Designing a minibinder against a mannose-6-phosphate isomerase domain protein

The starting design is a 74-residue minibinder that lays two helices across strands and loops of its target, a mannose-6-phosphate isomerase type II C-terminal domain-containing protein. All structures and outcomes here come from computational prediction and assessment of the interface, not from measurement.

Target sequence: MKIVKKPWGQETWFAFTKYYVGKILFIKKGHRLSRQFHRVKHETIYTLKGKYIMELRNSKKIMKEGSVIVIPPKKIHRMYAKYGDITLVEASTPQVEDVVRLEDDYGRNK

Starting binder: GNMTKEELFEDFLSLFLLVIIAYAKQYKKLVKKKGGGKLSPKELKEFLKDMMEVLQSVVDDYKEDIEEAEKENQ

Here is the predicted structure of the unmutated complex.
Amino acid sequence: MKIVKKPWGQETWFAFTKYYVGKILFIKKGHRLSRQFHRVKHETIYTLKGKYIMELRNSKKIMKEGSVIVIPPKKIHRMYAKYGDITLVEASTPQVEDVVRLEDDYGRNK
Amino acid sequence: GNMTKEELFEDFLSLFLLVIIAYAKQYKKLVKKKGGGKLSPKELKEFLKDMMEVLQSVVDDYKEDIEEAEKENQ
């Protein structure tokens, strides 16, 4: 398993193959991930622990334990750990570097 | 809170611009990766197609927002 530190918490990559990627995301309370999209990466995000806001431009969905959301390529999204620490499981296609950041609280959109 | 139709349009314009800026940055990175060389016609066509698909998604989302706002005013 590979651990990747992030400004908002960490990722644990429990699967990394040419066919698929599996990650556990730990996101600390109060942190917003980038407002971003993927050009070709297709992902599904399962909420394992906690509650957060998924921002899909004009809608904000409250995601709670057991919630599942599919994020297809080119869909702008942002996750916000408004209510507390959260743990998410991500299953995706293998394009791990496929991210286009539109806005980022940590300056990574350069 | 609920966004007004004006706020929805302003948000749409902002997102549309941000996508264009992001693709301009990606173009510069691609040229730099090739040592300052030009992209081929095929590469430019693929780049434009990719950008237009994201821009179309932004337009489609805005159309849904306005349609929903119009129904709530009826």

The binder's first helix rests against target Arg35, Phe37, Arg57, Leu102 and Glu103. Its second helix also covers Phe37 and pairs acidic side chains with target Arg39 and Lys74. Each trial edits the current lead, initially this design, and is compared with it.

Trial 1 is Phe12Trp/Val19Met. Binder Phe12 has no stable partner, while Val19 touches target Leu102. By the model, the variant is less likely to bind. It cannot be placed reliably, so contacts cannot show which larger side chain is responsible.

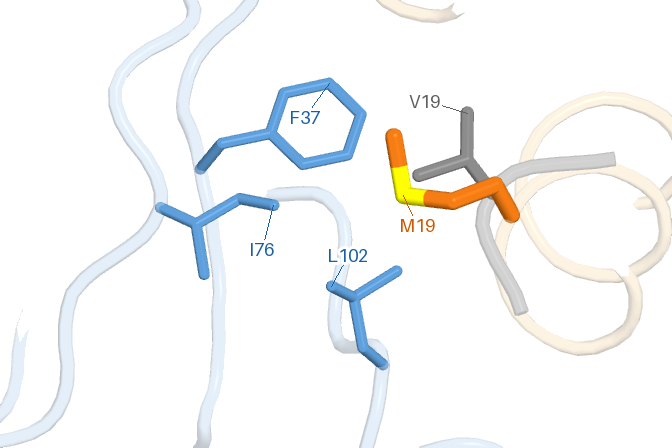
Val19Met near target Phe37, Ile76 and Leu102, with the old side chain gray, the new one orange and target residues blue. In every panel, a dashed line is a polar contact in that particular model; the discussion ignores those that don't recur across predictions.

Trial 2 is Leu8Asp/Asp61Trp/Tyr62Gln. Of these, only Asp61 consistently touches the target, at Arg57. Predicted binding becomes less likely. No dependable pose emerges, though swapping an acid for a bulky ring beside arginine may contribute.

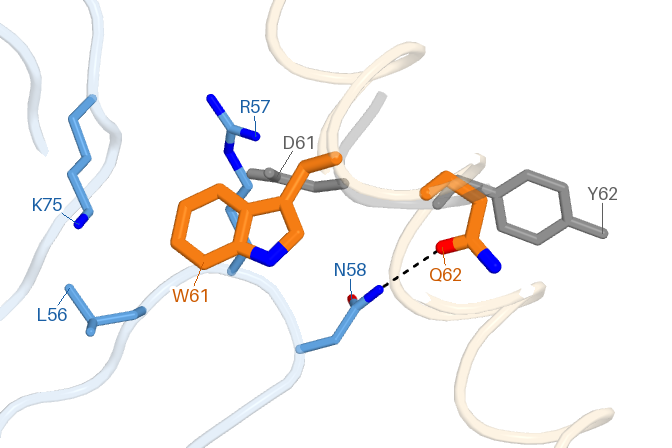
Asp61Trp/Tyr62Gln near target Arg57, Asn58 and Lys75.

Trial 3, Leu15Tyr, changes a first-helix residue lying against target Arg35 and Arg57. The model finds binding about as likely as before. Tyrosine keeps both contacts, reaches target Ile76 and hydrogen-bonds to Arg35 and the Arg57 backbone, so extra contacts need not bring an advantage.

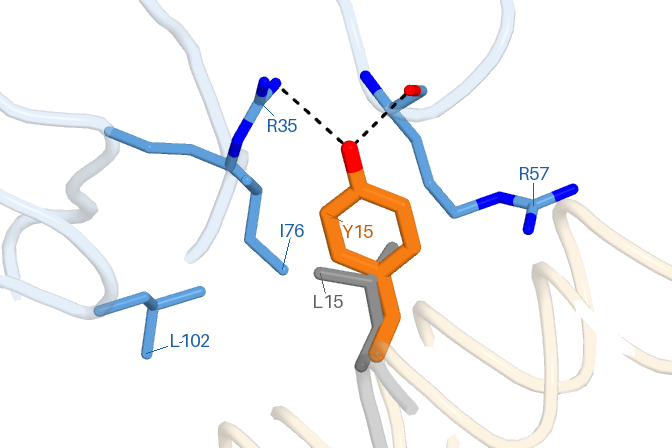
Leu15Tyr among target Arg35, Arg57, Ile76 and Leu102.

Trial 4, Leu18His, replaces a leucine resting on target Leu102 and Glu103. This variant is computed to be less likely to bind. Its placement is uncertain, but a rigid, polar ring may fit poorly against Leu102.

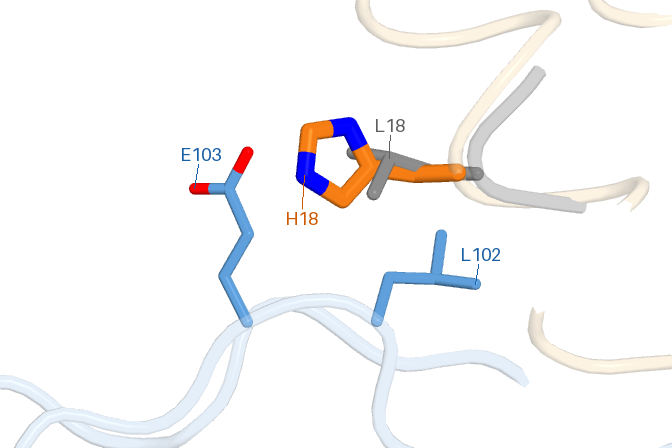
Leu18His beside target Leu102 and Glu103.

Trial 5 is Asp11Trp/Phe12Asp. Asp11 only grazes target Arg35 and Arg57, and Phe12 has no regular contact. The predicted chance of binding is essentially unchanged. Trp11 lies against target Arg35 and Asn58, and Asp12 forms a salt bridge with Arg57. Binder Asp65 loses its hold on Asn58, perhaps offsetting those gains.

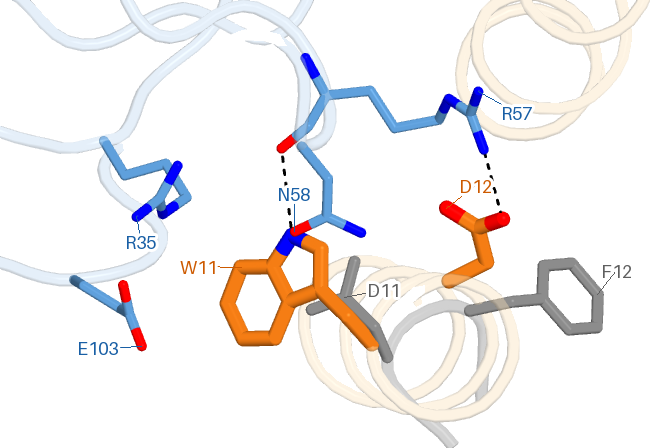
Asp11Trp/Phe12Asp near target Arg35, Arg57 and Asn58.

Trial 6, Leu15Asp, returns to the leucine against target Arg35 and Arg57. The design is more likely to bind, by the model, and becomes the current lead. Asp15 forms salt bridges with both arginines, despite sitting near the like charge of target Glu103. Since tyrosine brought no gain here, charge pairing seems to matter more than added packing.

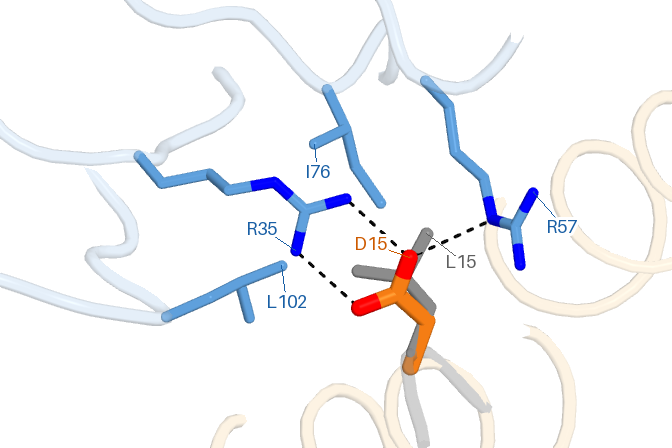
Leu15Asp among target Arg35, Arg57, Ile76 and Leu102.

Trial 7 is Ile21Lys/Asp61Gln. Ile21 makes no lasting contact, whereas Asp61 now touches target Arg57 and Asn58 and pairs with Lys75. The model rates binding as less likely. Lys21 stays free, and Gln61 still touches Arg57 but trades the salt bridge for a hydrogen bond to the target's Lys74 backbone. The lost charge is the likelier cause.

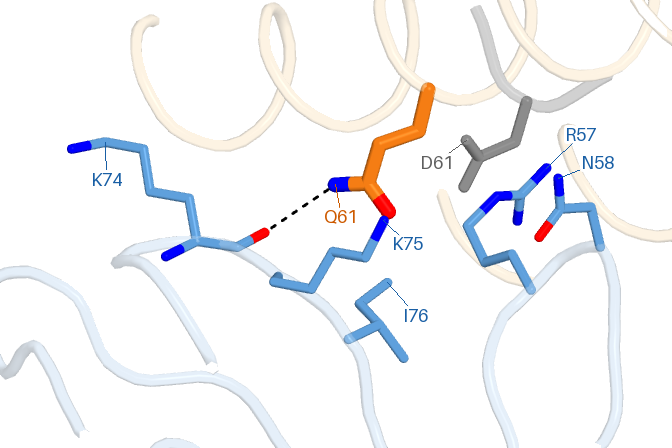
Asp61Gln near target Arg57, Asn58, Lys74 and Lys75.

Trial 8, Ile21Lys/Asp50Glu/Asp61Gln, repeats those edits and lengthens the acid bridging target Arg39 and Lys74. Binding is predicted to be less likely than for the current lead. Glu50 pairs only with Arg39, and Gln61 only leans on Arg57. New hydrogen bonds from binder Gln26 and Ser57 apparently do not compensate.

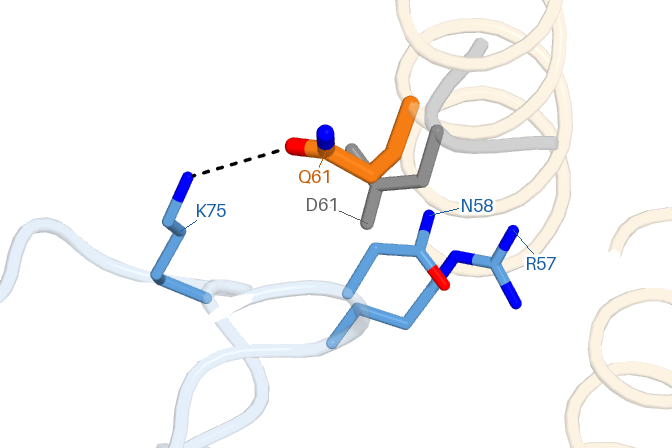
Asp61Gln beside target Arg57, Asn58 and Lys75.

Trial 9 is Asp11Gln/Ala22Asn. The Asp11 backbone hydrogen-bonds to target Arg57, and Ala22 just brushes Val100 and Leu102. The model makes this variant more likely to bind, and both edits are carried forward. Gln11 hydrogen-bonds to target Glu103, while Asn22 settles against Val100. Removing an acid near Glu103 and filling space by Val100 could each help, but their effects are not separated.

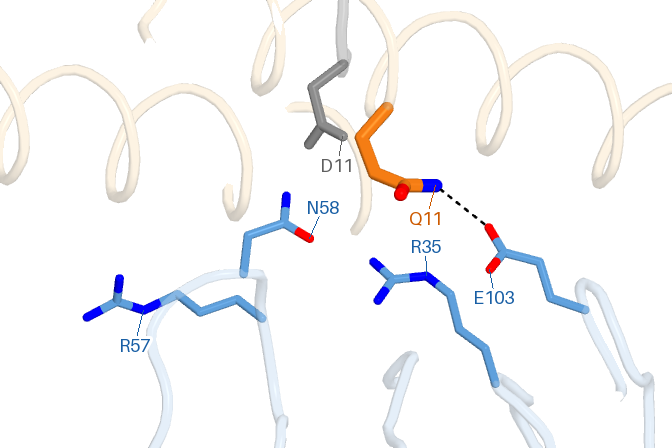
Asp11Gln near target Arg35, Arg57, Asn58 and Glu103.

Trial 10 makes Asp50Glu alone, at the second-helix acid paired with target Arg39 and Lys74. Computed binding is neither more nor less likely, and Asp50 stays. Glutamate keeps only the Arg39 bridge, suggesting that either acid serves and that this edit was not the main problem in trial 8.

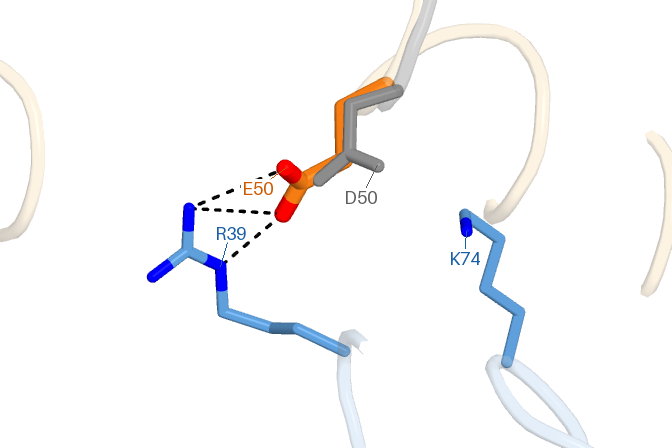
Asp50Glu beside target Arg39 and Lys74.

Trial 11 is Tyr23Ile/Gln26Met/Asp50Ala. Tyr23 lies on target Phe37, Gln26 hydrogen-bonds to Arg39, and Asp50 bridges Arg39 and Lys74. The result is far less likely to bind, by the model. No trustworthy pose remains. Stripping Arg39 of both polar partners is a plausible cause, as is losing the aromatic ring.

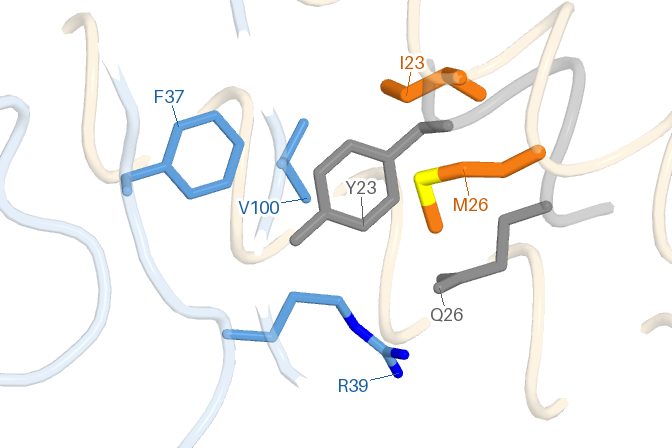
Tyr23Ile/Gln26Met near target Phe37, Arg39 and Val100.

Trial 12, Asp61Met, alters the acid that touches target Arg57 and pairs with Lys75. Binding becomes less likely in the prediction. The binder shifts, with Met61 against target Phe37, Lys74 and Ile76, while binder Leu18 leaves Leu102 and Asn22 leaves Val100. Aspartate may help hold the helices in register, which fits the setbacks whenever it is replaced.

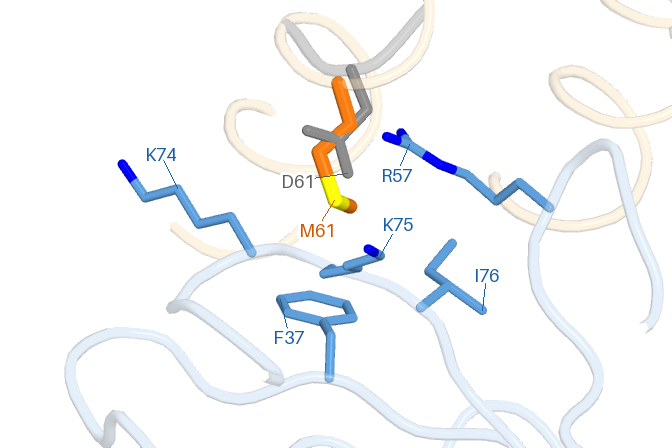
Asp61Met near target Phe37, Arg57, Lys74, Lys75 and Ile76, with the old binder laid onto the new pose.

Trial 13 is Gln11Trp/Asp15Tyr/Gln26Glu, at residues that engage target Glu103, Arg35 and Arg39, respectively. The model judges binding far less likely and finds no convincing placement. Trp11 and Tyr15 were each tolerated in variants of the starting design, but here they displace residues from two successful trials, which may explain the drop.

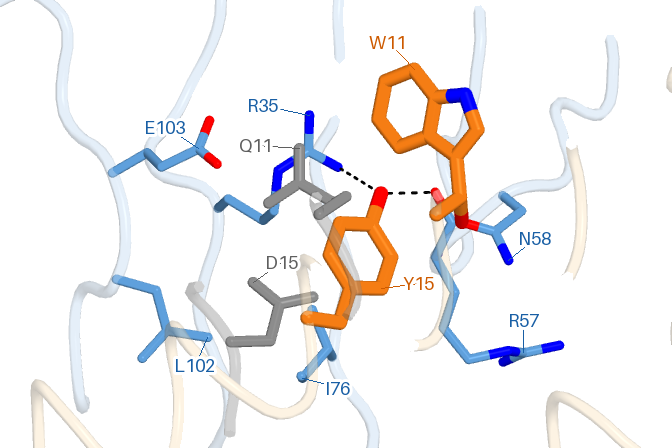
Gln11Trp/Asp15Tyr near target Arg35, Arg57 and Glu103.

Trial 14 is Asp50Leu/Glu53Arg. Both acids pair with target Lys74, and Asp50 also with Arg39. This design is predicted to be far less likely to bind. Its pose is unresolved, but removing two negative charges and adding a positive one probably repels this basic patch.

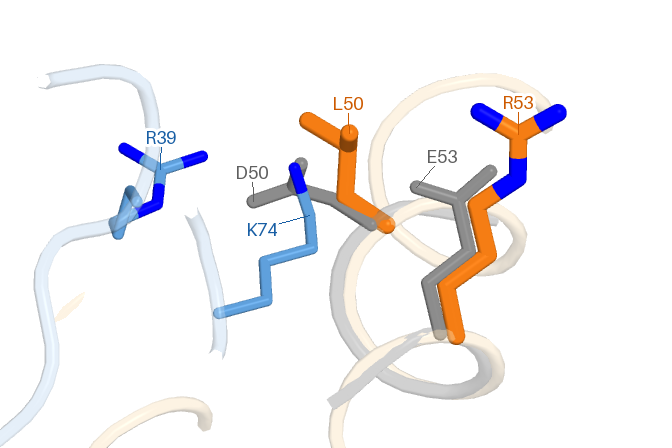
Asp50Leu/Glu53Arg near target Arg39 and Lys74, with the variant laid onto the earlier design's pose.

Trial 15 is Gly1Glu/Gln26Glu. Gly1 has no settled contact, and Gln26 hydrogen-bonds to target Arg39. The modelled likelihood of binding holds about level, so neither edit is kept. Glu1 finds no partner, and Glu26 makes a salt bridge with Arg39, apparently worth about as much as the bond it replaces.

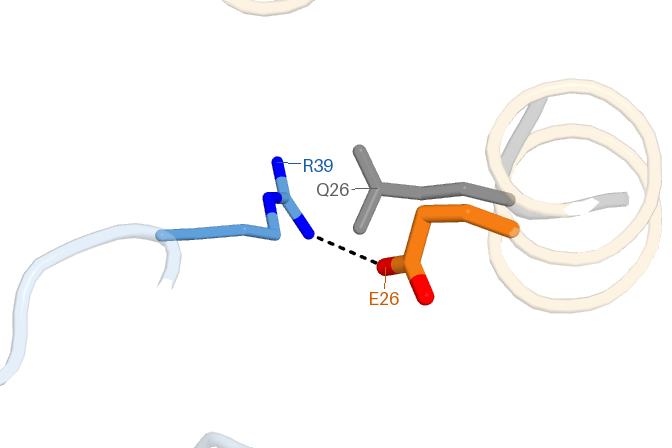
Gln26Glu beside target Arg39.

Trial 16, Tyr23Met/Asp50Pro, changes the ring on target Phe37 and the acid bridging Arg39 and Lys74. By the model, binding is far less likely. There is no reliable pose to inspect, but proline removes the charge and may distort the second helix. Losing tyrosine could also contribute.

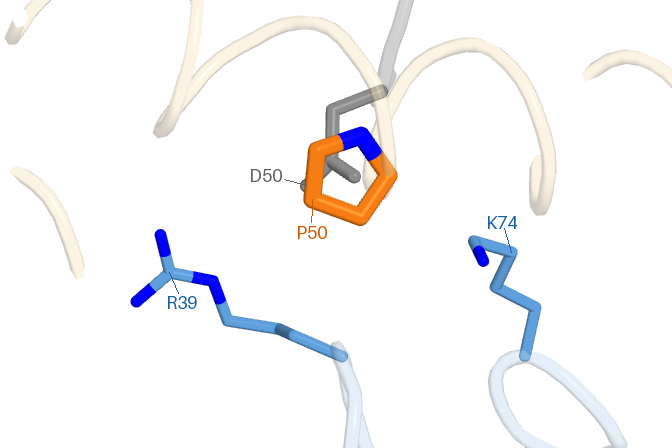
Asp50Pro beside target Arg39 and Lys74.

Trial 17 is Leu18Gly/Ile21Lys/Val58Leu. Leu18 rests on target Leu102, Ile21 has no fixed partner, and Val58 skims Ile76. The variant is computed to be more likely to bind and becomes the current lead. Gly18 and Leu58 only graze Leu102 and Ile76, and Lys21 remains free, so their contacts do not explain the gain. Elsewhere, the backbones of binder Gly1 and Met3 gain hydrogen bonds to target Asn58. Glycine, unlike histidine, may leave room for the binder to resettle, but no single edit can be credited.

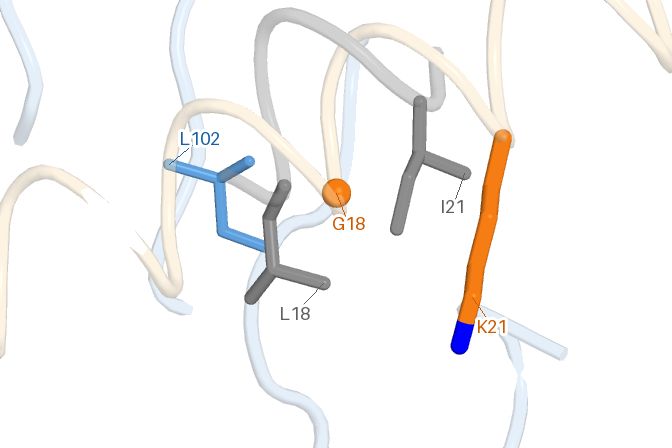
Leu18Gly/Ile21Lys shown with target Leu102.

The best design overall is this one, carrying Asp11Gln/Leu15Asp/Leu18Gly/Ile21Lys/Ala22Asn/Val58Leu. By the model, it is far more likely to bind than the start, and its interface is confidently predicted.

Final binder: GNMTKEELFEQFLSDFLGVIKNYAKQYKKLVKKKGGGKLSPKELKEFLKDMMEVLQSLVDDYKEDIEEAEKENQ

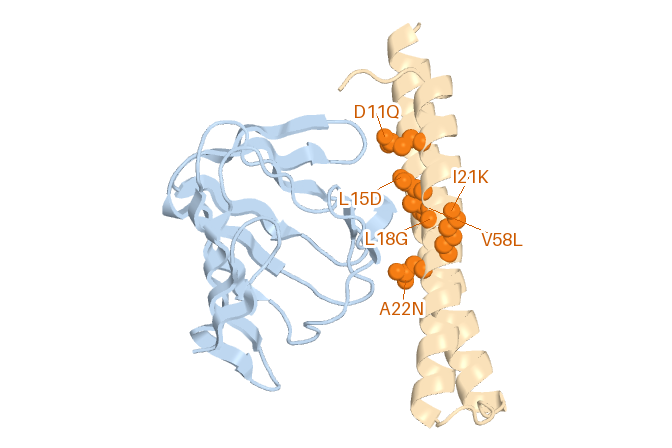
The final complex, with the target pale blue, the binder pale orange and side chains that differ from the start as orange spheres.

The predictions favor a binder that meets this target's arginines with acids. In the final design, binder Asp15 pairs with target Arg35, Asp50 with Arg39, and Asp61 and Asp65 with Arg57. Single edits support aspartate at positions 15 and 61, while position 50 accepts either acid. Binder Val19 and Val54 supply nonpolar cover for target Phe37. Neutral amides appear to suit positions 11 and 22, and position 26 takes glutamine or glutamate. At the edges, binder Lys25 holds the backbone of the target's C-terminus, and the binder's N-terminus holds target Asn58.

The predictions disfavor replacing Asp61 with a neutral residue and placing histidine at position 18. They also argue against combinations that strip the acids from positions 50 and 53, remove Tyr23 along with Asp50, or put large aromatic rings in place of Gln11 and Asp15. On this surface, they reward matching charge at the key sites more than simply adding contacts.